The target is a cupredoxin domain-containing protein from Sphingomonadales.

Target sequence: MRKFTLLAALAAVVGPAQAQDPWAGAQIVQVRLSSFDFDPHDIVLPAGRPMVLRLHNASGGGHNFAARDFFRAAQVRPADQVKVVNGAVEVRGGTTVDVALVPAAGRYRLRCTHTFHTALGMSGSILVR

Starting minibinder: GEEEEAEEDEEEFRAFAAEIYSLMREEGFSLREFRELAQRNYRKIRARPPDPDEEEVIEELEEVFRALDILERLA

The two are predicted to dock like this:
Amino acid sequence: MRKFTLLAALAAVVGPAQAQDPWAGAQIVQVRLSSFDFDPHDIVLPAGRPMVLRLHNASGGGHNFAARDFFRAAQVRPADQVKVVNGAVEVRGGTTVDVALVPAAGRYRLRCTHTFHTALGMSGSILVR
Amino acid sequence: GEEEEAEEDEEEFRAFAAEIYSLMREEGFSLREFRELAQRNYRKIRARPPDPDEEEVIEELEEVFRALDILERLA
Repeated sequence: MRKFTLLAALAAVVGPAQAQDPWAGAQIVQVRLSSFDFDPHDIVLPAGRPMVLRLHNASGGGHNFAARDFFRAAQVRPADQVKVVNGAVEVRGGTTVDVALVPAAGRYRLRCTHTFHTALGMSGSILVR
Repeated sequence: GEEEEAEEDEEEFRAFAAEIYSLMREEGFSLREFRELAQRNYRKIRARPPDPDEEEVIEELEEVFRALDILERLA
């Protein structure tokens, strides 16, 4: 009796969605914008890992997430690059904006650049390690 | 002269106070709540060693306090 050993070529099953989309299943880090605060105030992110920065404005007024050096050093998903204007992401009241990126190691300043918002306490920090 | 300068200063104060009022309304704060917020941040900054990078923030807060004084007189 001949044993047919089918060498199943493990043809690489087309990889899971994660292999085709580096942000598939990526960690979501939520930052809540409010009047006049970032929560968390001090953000800690893992260096070099794809992640989604989820910016939720829980207030009725407009706010932004301004962190020029952070966004400049990060690899921002091409589709989300349009959301970063002059180093800031604008978030209308009651809305959420997602920015997928790979953050670079470093310490970065965070503030809201709307008139008086930094002065009223809307600032923070980002530590990527 | 001085009369024209005083009228321009009054108009500038009114426009400035209107800007603060608009911000306060947009964010849903009462005058008391907004002053308390500004005072809390001012105390935090002043409790730290002097920092030239925060000098502009201190100046803006002092302007906010002046605007709130105007708004409270009008209320």

All structures and binding outcomes here were computed rather than measured.

Once Glu27 to Lys was introduced in the binder's first helix, the predicted interaction weakened. The glutamate had hydrogen-bonded to the target's Ser35, Ser59 and His63 and rested against Phe36. The mutant could not be placed reliably, so its contacts are unknown, but a long, positively charged side chain probably suited this pocket poorly. The starting design remained the current lead.

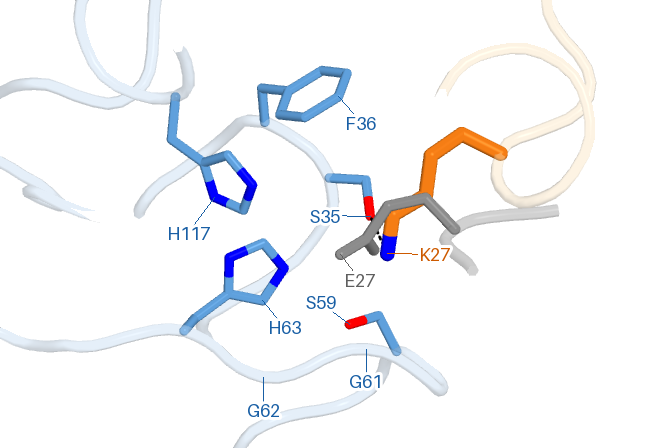
Glu27 to Lys near the target's Ser35, Ser59 and His63, with the old side chain gray, the new one orange and target residues blue. Only one of the repeated predictions is pictured each time, with dashes for its possible hydrogen bonds; the discussion ignores those that don't recur across predictions.

For Glu60 to Asp, in the third helix, predicted binding was on par with the current lead. The shorter acid still touched the target's Phe116 but no longer reached Ala119, a loss that seemed to cost little. Glu60 stayed.

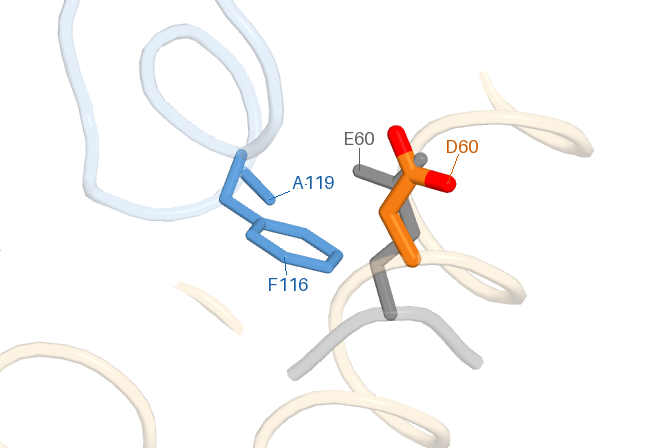
Glu60 to Asp beside the target's Phe116 and Ala119.

With Asn41 to Asp, in the second helix, the predicted verdict was impairment. Asn41 had hydrogen-bonded to the backbone of the target's Ala119 and lain against Leu120 and Gly121. The mutant gave no trustworthy complex and was dropped. Aspartate has nearly the same shape but is charged and cannot donate a side-chain hydrogen bond, which may explain the loss.

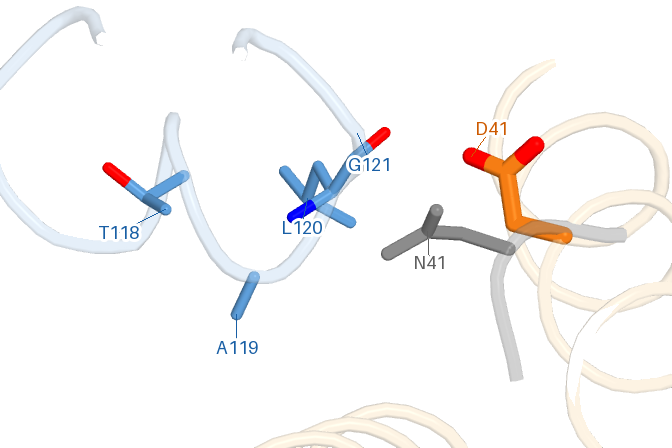
Asn41 to Asp beside the target's Thr118, Ala119, Leu120 and Gly121.

When Phe34 to Leu was made in the second helix, the modelled interaction strengthened greatly. Phenylalanine had pressed against the target's Phe36 and Leu120, whereas leucine only grazed them. Elsewhere, the binder's Asn41 gained a hydrogen bond to the target's Thr118 backbone, and Glu19 and Asp53 settled against Thr115 and Arg109, while the binder's Glu26, Glu27 and Asn41 lost some packing. Removing bulk may have let the helices seat better. This mutant became the current lead.

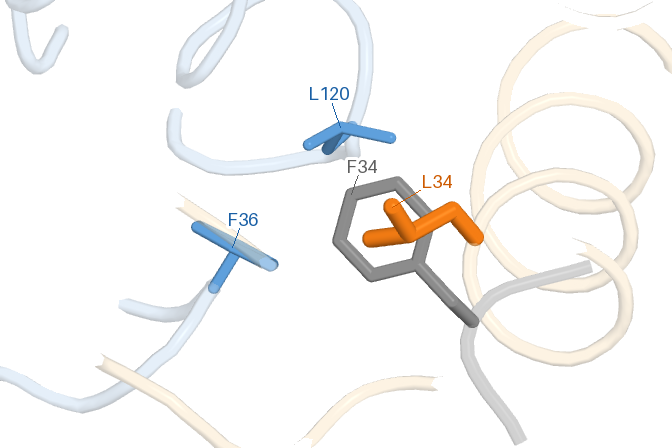
Phe34 to Leu facing the target's Phe36 and Leu120.

The Phe16 to Asn mutant, altered in the first helix, was predicted to bind more strongly than the current lead, and took its place. Both side chains lay against the target's Phe116, so the contacts do not explain the gain. An aromatic partner was apparently unnecessary at this position.

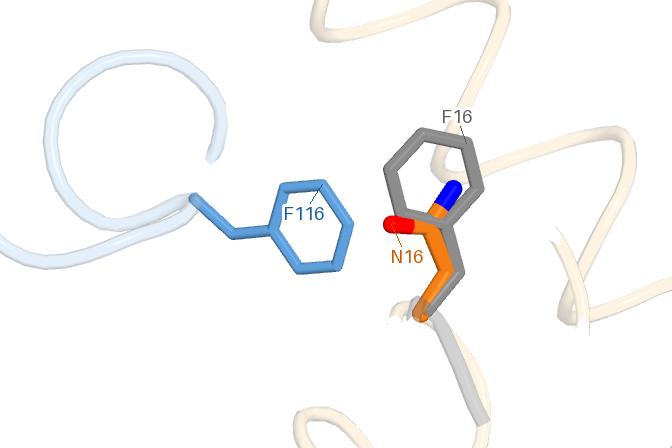
Phe16 to Asn next to the target's Phe116.

For Leu61 to Trp, in the third helix, the prediction was severe impairment. Tryptophan kept leucine's contact with the target's Ala119 and added a hydrogen bond to its backbone. However, the binder's Asn41 lost its own bond to Ala119 and bonded to the Leu120 backbone instead, and the binder's Leu34 moved against Leu120. The large indole plausibly crowded the site and displaced a useful interaction. Leu61 was kept.

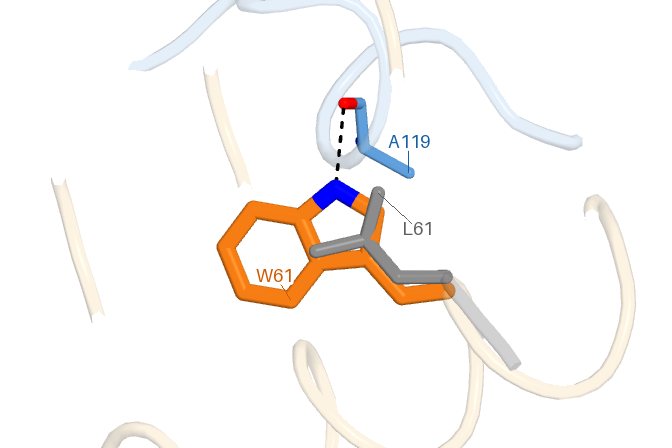
Leu61 to Trp beside the target's Ala119.

Once Glu19 to Asp, Phe29 to Tyr, Leu34 to His and Glu63 to Asp were introduced together, the predicted interaction weakened sharply. Asp19 still met the target's Thr115 and Phe116, and binder position 63 still only brushed Phe116. Tyr29, in the loop after the first helix, kept its contacts with the target's Ser35 and Phe36 and added a hydrogen bond to the Ser35 backbone. His34 sat against the target's Leu120. A polar ring on that hydrophobic patch is one suspect, but no replacement was isolated, and all were discarded.

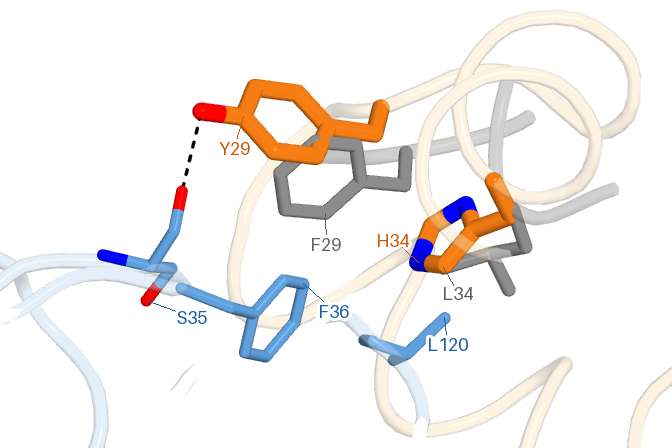
Phe29 to Tyr and Leu34 to His near the target's Ser35, Phe36 and Leu120.

The computed binding of the Glu60 to Thr mutant matched that of the current lead, which stood. By now Glu60 was hydrogen-bonding to the backbone of the target's Phe116 and Ala119. Threonine lost those bonds but touched both residues, while the binder's Asp51 gained a salt bridge with the target's Arg109 and its Glu27 moved against Ser35. The bonds were either dispensable or compensated for.

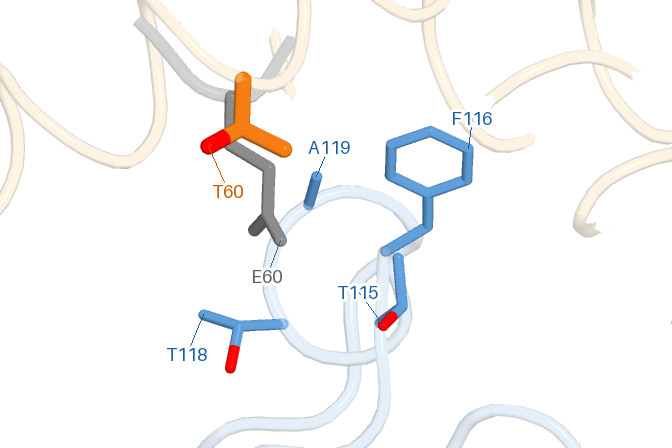
Glu60 to Thr among the target's Thr115, Phe116, Thr118 and Ala119.

With the reversal Leu34 to Phe, the expected result was impaired binding. The ring leaned on the target's Phe36, which leucine had only skimmed, and the binder's Glu27 gained contact with Ser35. This agreed with the earlier comparison: the smaller side chain was favored despite touching less, so Leu34 stayed.

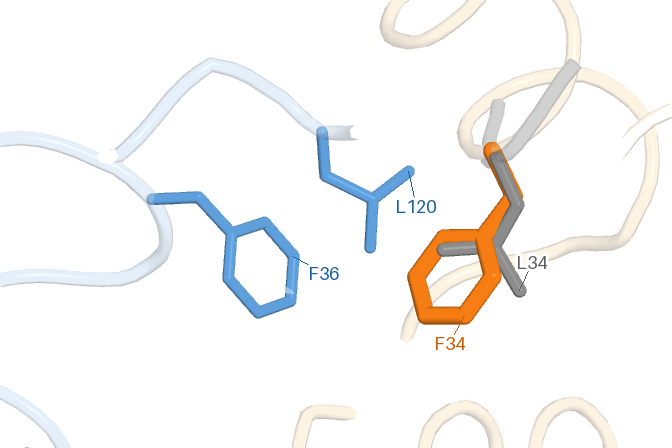
Leu34 to Phe facing the target's Phe36 and Leu120.

After Glu19 to Gln, in the first helix, the predicted interaction was essentially unaltered. Glutamine lay along the target's Thr115 and Phe116 just as glutamate had, suggesting that the charge contributed little. The replacement was not carried forward.

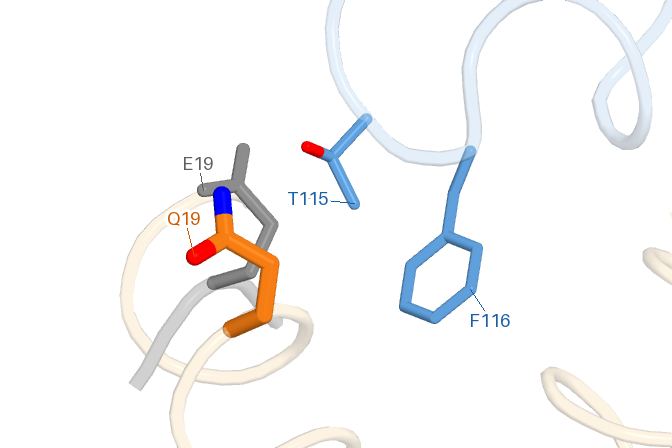
Glu19 to Gln alongside the target's Thr115 and Phe116.

The Glu27 to His mutant was modelled as a stronger binder and became the current lead. In the preceding lead, glutamate offered only a hydrogen bond to the target's Ser35. Histidine kept it and also nestled against Ser35, Phe36, Gly61 and His63, while the binder's Leu23 gained contact with the target's Phe116. A flat ring probably filled this pocket better than the flexible chain of glutamate or lysine.

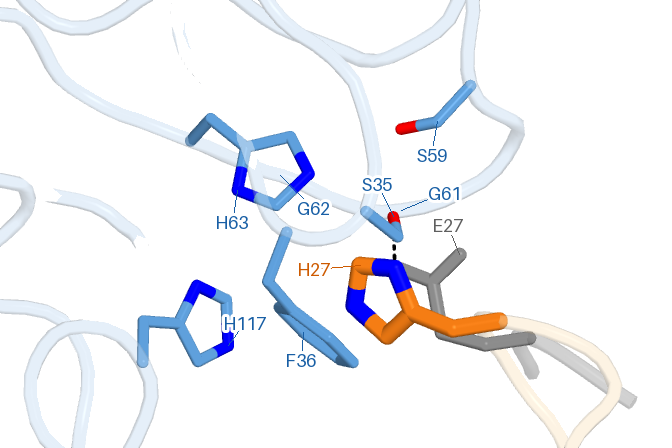
Glu27 to His near the target's Ser35, Phe36, Gly61 and His63.

For Asn41 to Thr, the predicted verdict was no real change, and the current lead stood. Asparagine had hydrogen-bonded to the backbone of the target's Thr118 and Ala119; threonine bonded to that of Ala119 and Gly121, and the binder's Leu37 gained contact with the target's Leu120. Unlike aspartate, both are neutral and can donate a hydrogen bond, which seems to be what this site needed.

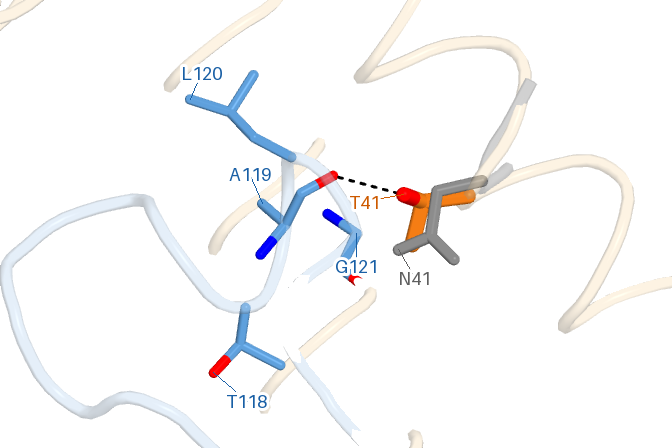
Asn41 to Thr beside the target's Thr118, Ala119, Leu120 and Gly121.

When Glu60 to Thr was tried again, now alongside His27, the computed interaction again held steady. Threonine touched the target's Phe116 and Ala119 without glutamate's hydrogen bonds to their backbone. No gains appeared elsewhere this time, strengthening the case that those bonds were dispensable. Glu60 was retained.

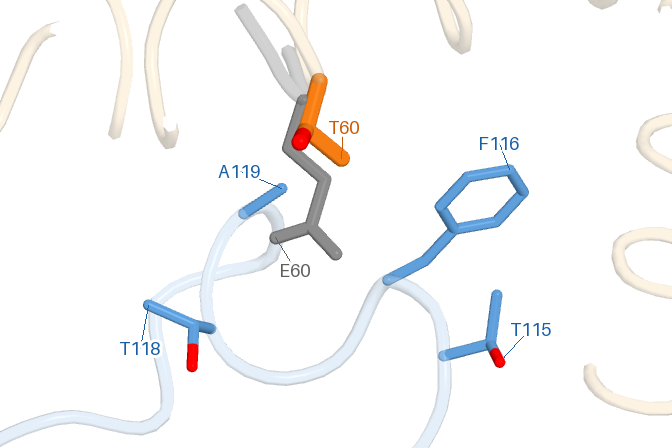
Glu60 to Thr near the target's Phe116 and Ala119.

Predicted binding for Asp53 to Glu, in the third helix, was level with the current lead. Aspartate touched the target's Arg109, and the longer glutamate added a salt bridge to it. Such pairs often gain little when water competes for both charges. The replacement was not adopted at this stage.

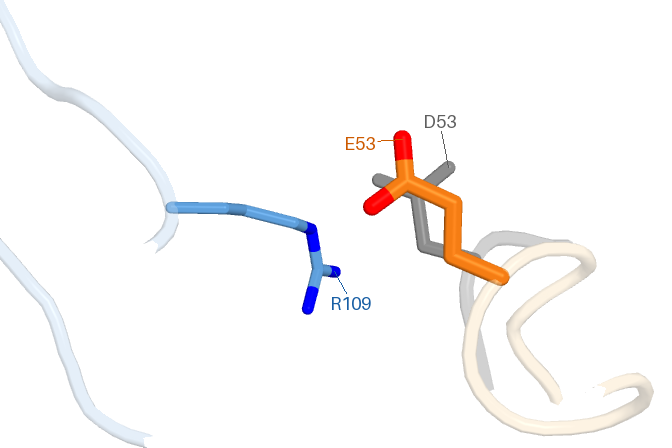
Asp53 to Glu next to the target's Arg109.

With Ile20 to Phe, Glu26 to Tyr, Val57 to Ala and Glu63 to Gly combined, the forecast was heavy impairment. Phe20 met the target's Phe116 as isoleucine had. Tyr26, in the first helix, formed a backbone-to-backbone hydrogen bond with the target's Gly61, which glutamate had hardly reached. In the third helix, Ala57 and Gly63 lost steady contact with the target's Thr118 and Phe116, respectively. Lost packing, a bulkier residue 20 or a helix-loosening glycine could each have contributed, and the whole set was dropped.

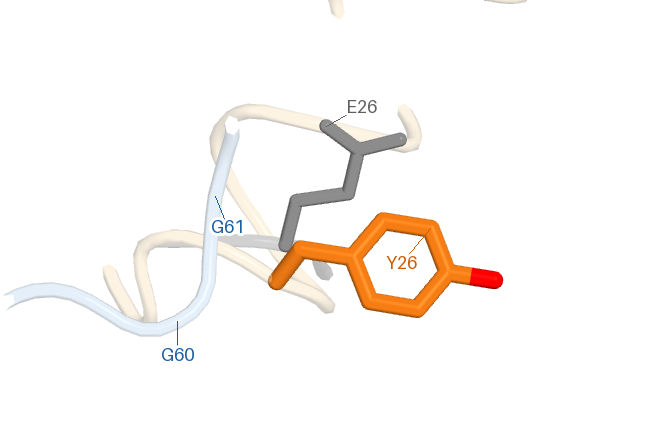
Glu26 to Tyr beside the target's Gly60 and Gly61.

Once Leu23 to Ile, Asn41 to Thr, Asp53 to Glu and Val57 to Thr were introduced together, the predicted interaction strengthened, and this mutant became the current lead. Ile23, in the first helix, kept leucine's contacts with the target's Phe36 and Phe116 and also reached Leu120, as did the binder's Leu37. Thr41 again bonded to the target's Ala119 and Gly121 backbone, Glu53 only brushed Arg109, and Thr57 took over valine's contact with Thr118. The replacements at 41 and 53 had each made little difference alone, which points toward Ile23, Thr57 or a combined effect without separating them.

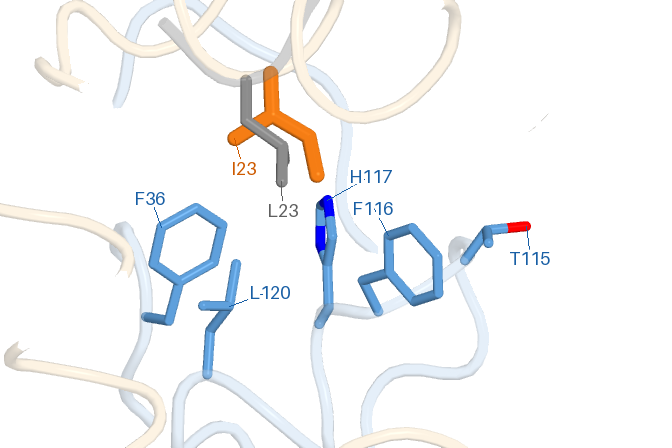
Leu23 to Ile among the target's Phe36, Phe116 and Leu120.

The His27 to Phe mutant was expected to bind about as well as the current lead. Phenylalanine lost the hydrogen bond to the target's Ser35 but kept histidine's packing and extended it to Ser59 and His117. The binder's Glu26 also gained contact with the target's Gly61 and a hydrogen bond to the Gly62 backbone. Ring shape thus seemed to matter more than the Ser35 bond, and His27 stayed.

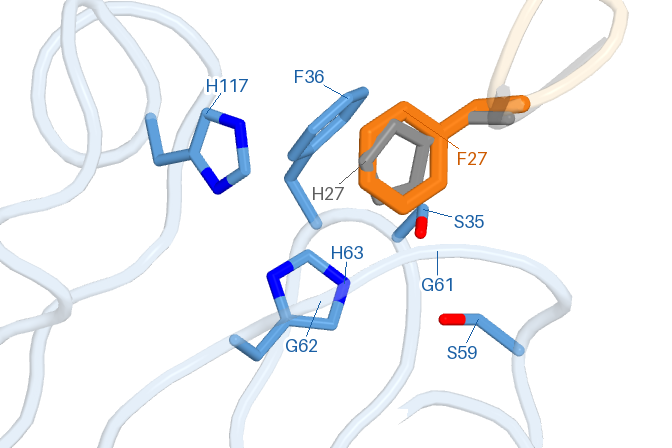
His27 to Phe near the target's Ser35, Phe36, Ser59, His63 and His117.

For Glu53 to Met, the computed verdict was no appreciable change. Methionine lay against the target's Arg109 and hydrogen-bonded to it through the backbone, where glutamate had made only glancing contact. An acid appeared unnecessary here, and the replacement was not kept.

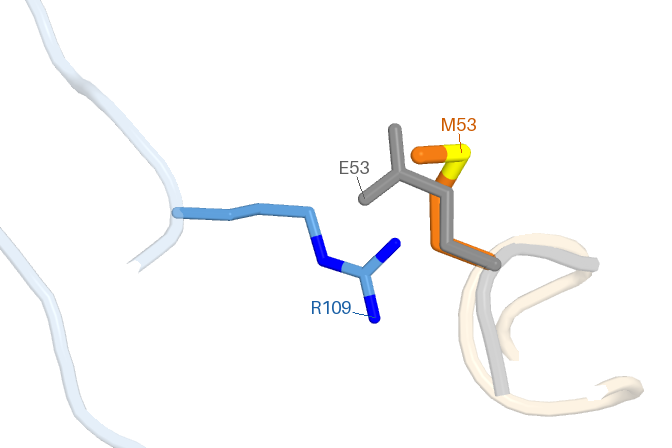
Glu53 to Met next to the target's Arg109.

The best design overall carried Phe16 to Asn, Leu23 to Ile, Glu27 to His, Phe34 to Leu, Asn41 to Thr, Asp53 to Glu and Val57 to Thr. It was predicted to bind far better than the start, with a confidently modelled interface.

Final sequence: GEEEEAEEDEEEFRANAAEIYSIMREHGFSLRELRELAQRTYRKIRARPPDPEEEETIEELEEVFRALDILERLA

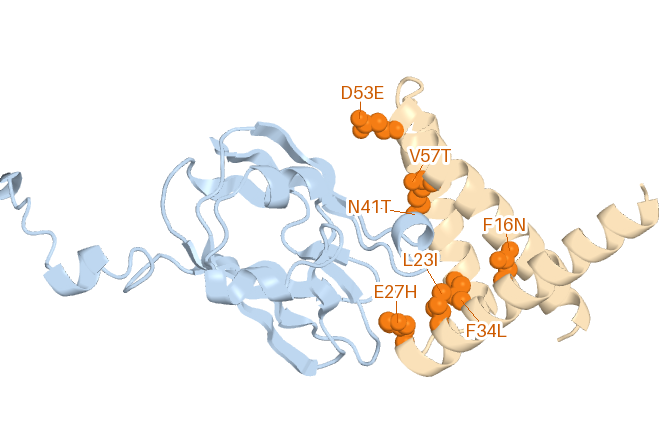
The final complex, with the target pale blue, the binder pale orange and side chains that differ from the start as orange spheres.

The predictions favored covering the target's Phe36, Phe116 and Leu120 with mostly medium-sized hydrophobic side chains, supplied by the binder's Ile20, Ile23, Phe29, Leu34, Leu37 and Val64. Leucine was preferred to phenylalanine at binder position 34, and asparagine to phenylalanine at 16. Position 27 favored a flat ring, histidine or phenylalanine, against the target's Ser35, Phe36, Gly61 and His63. Position 41 called for a neutral hydrogen-bond donor, asparagine or threonine, facing the target's backbone around Ala119, with leucine at 61 touching that same alanine.

Binder positions 19, 53 and 60 tolerated uncharged replacements, and an added salt bridge to the target's Arg109 brought no predicted benefit. The models argued against lysine at 27, aspartate at 41 and extra bulk at 34 or 61. Histidine at 34, alanine at 57 and glycine at 63 remain only suspects, since each fared badly in combination with other replacements.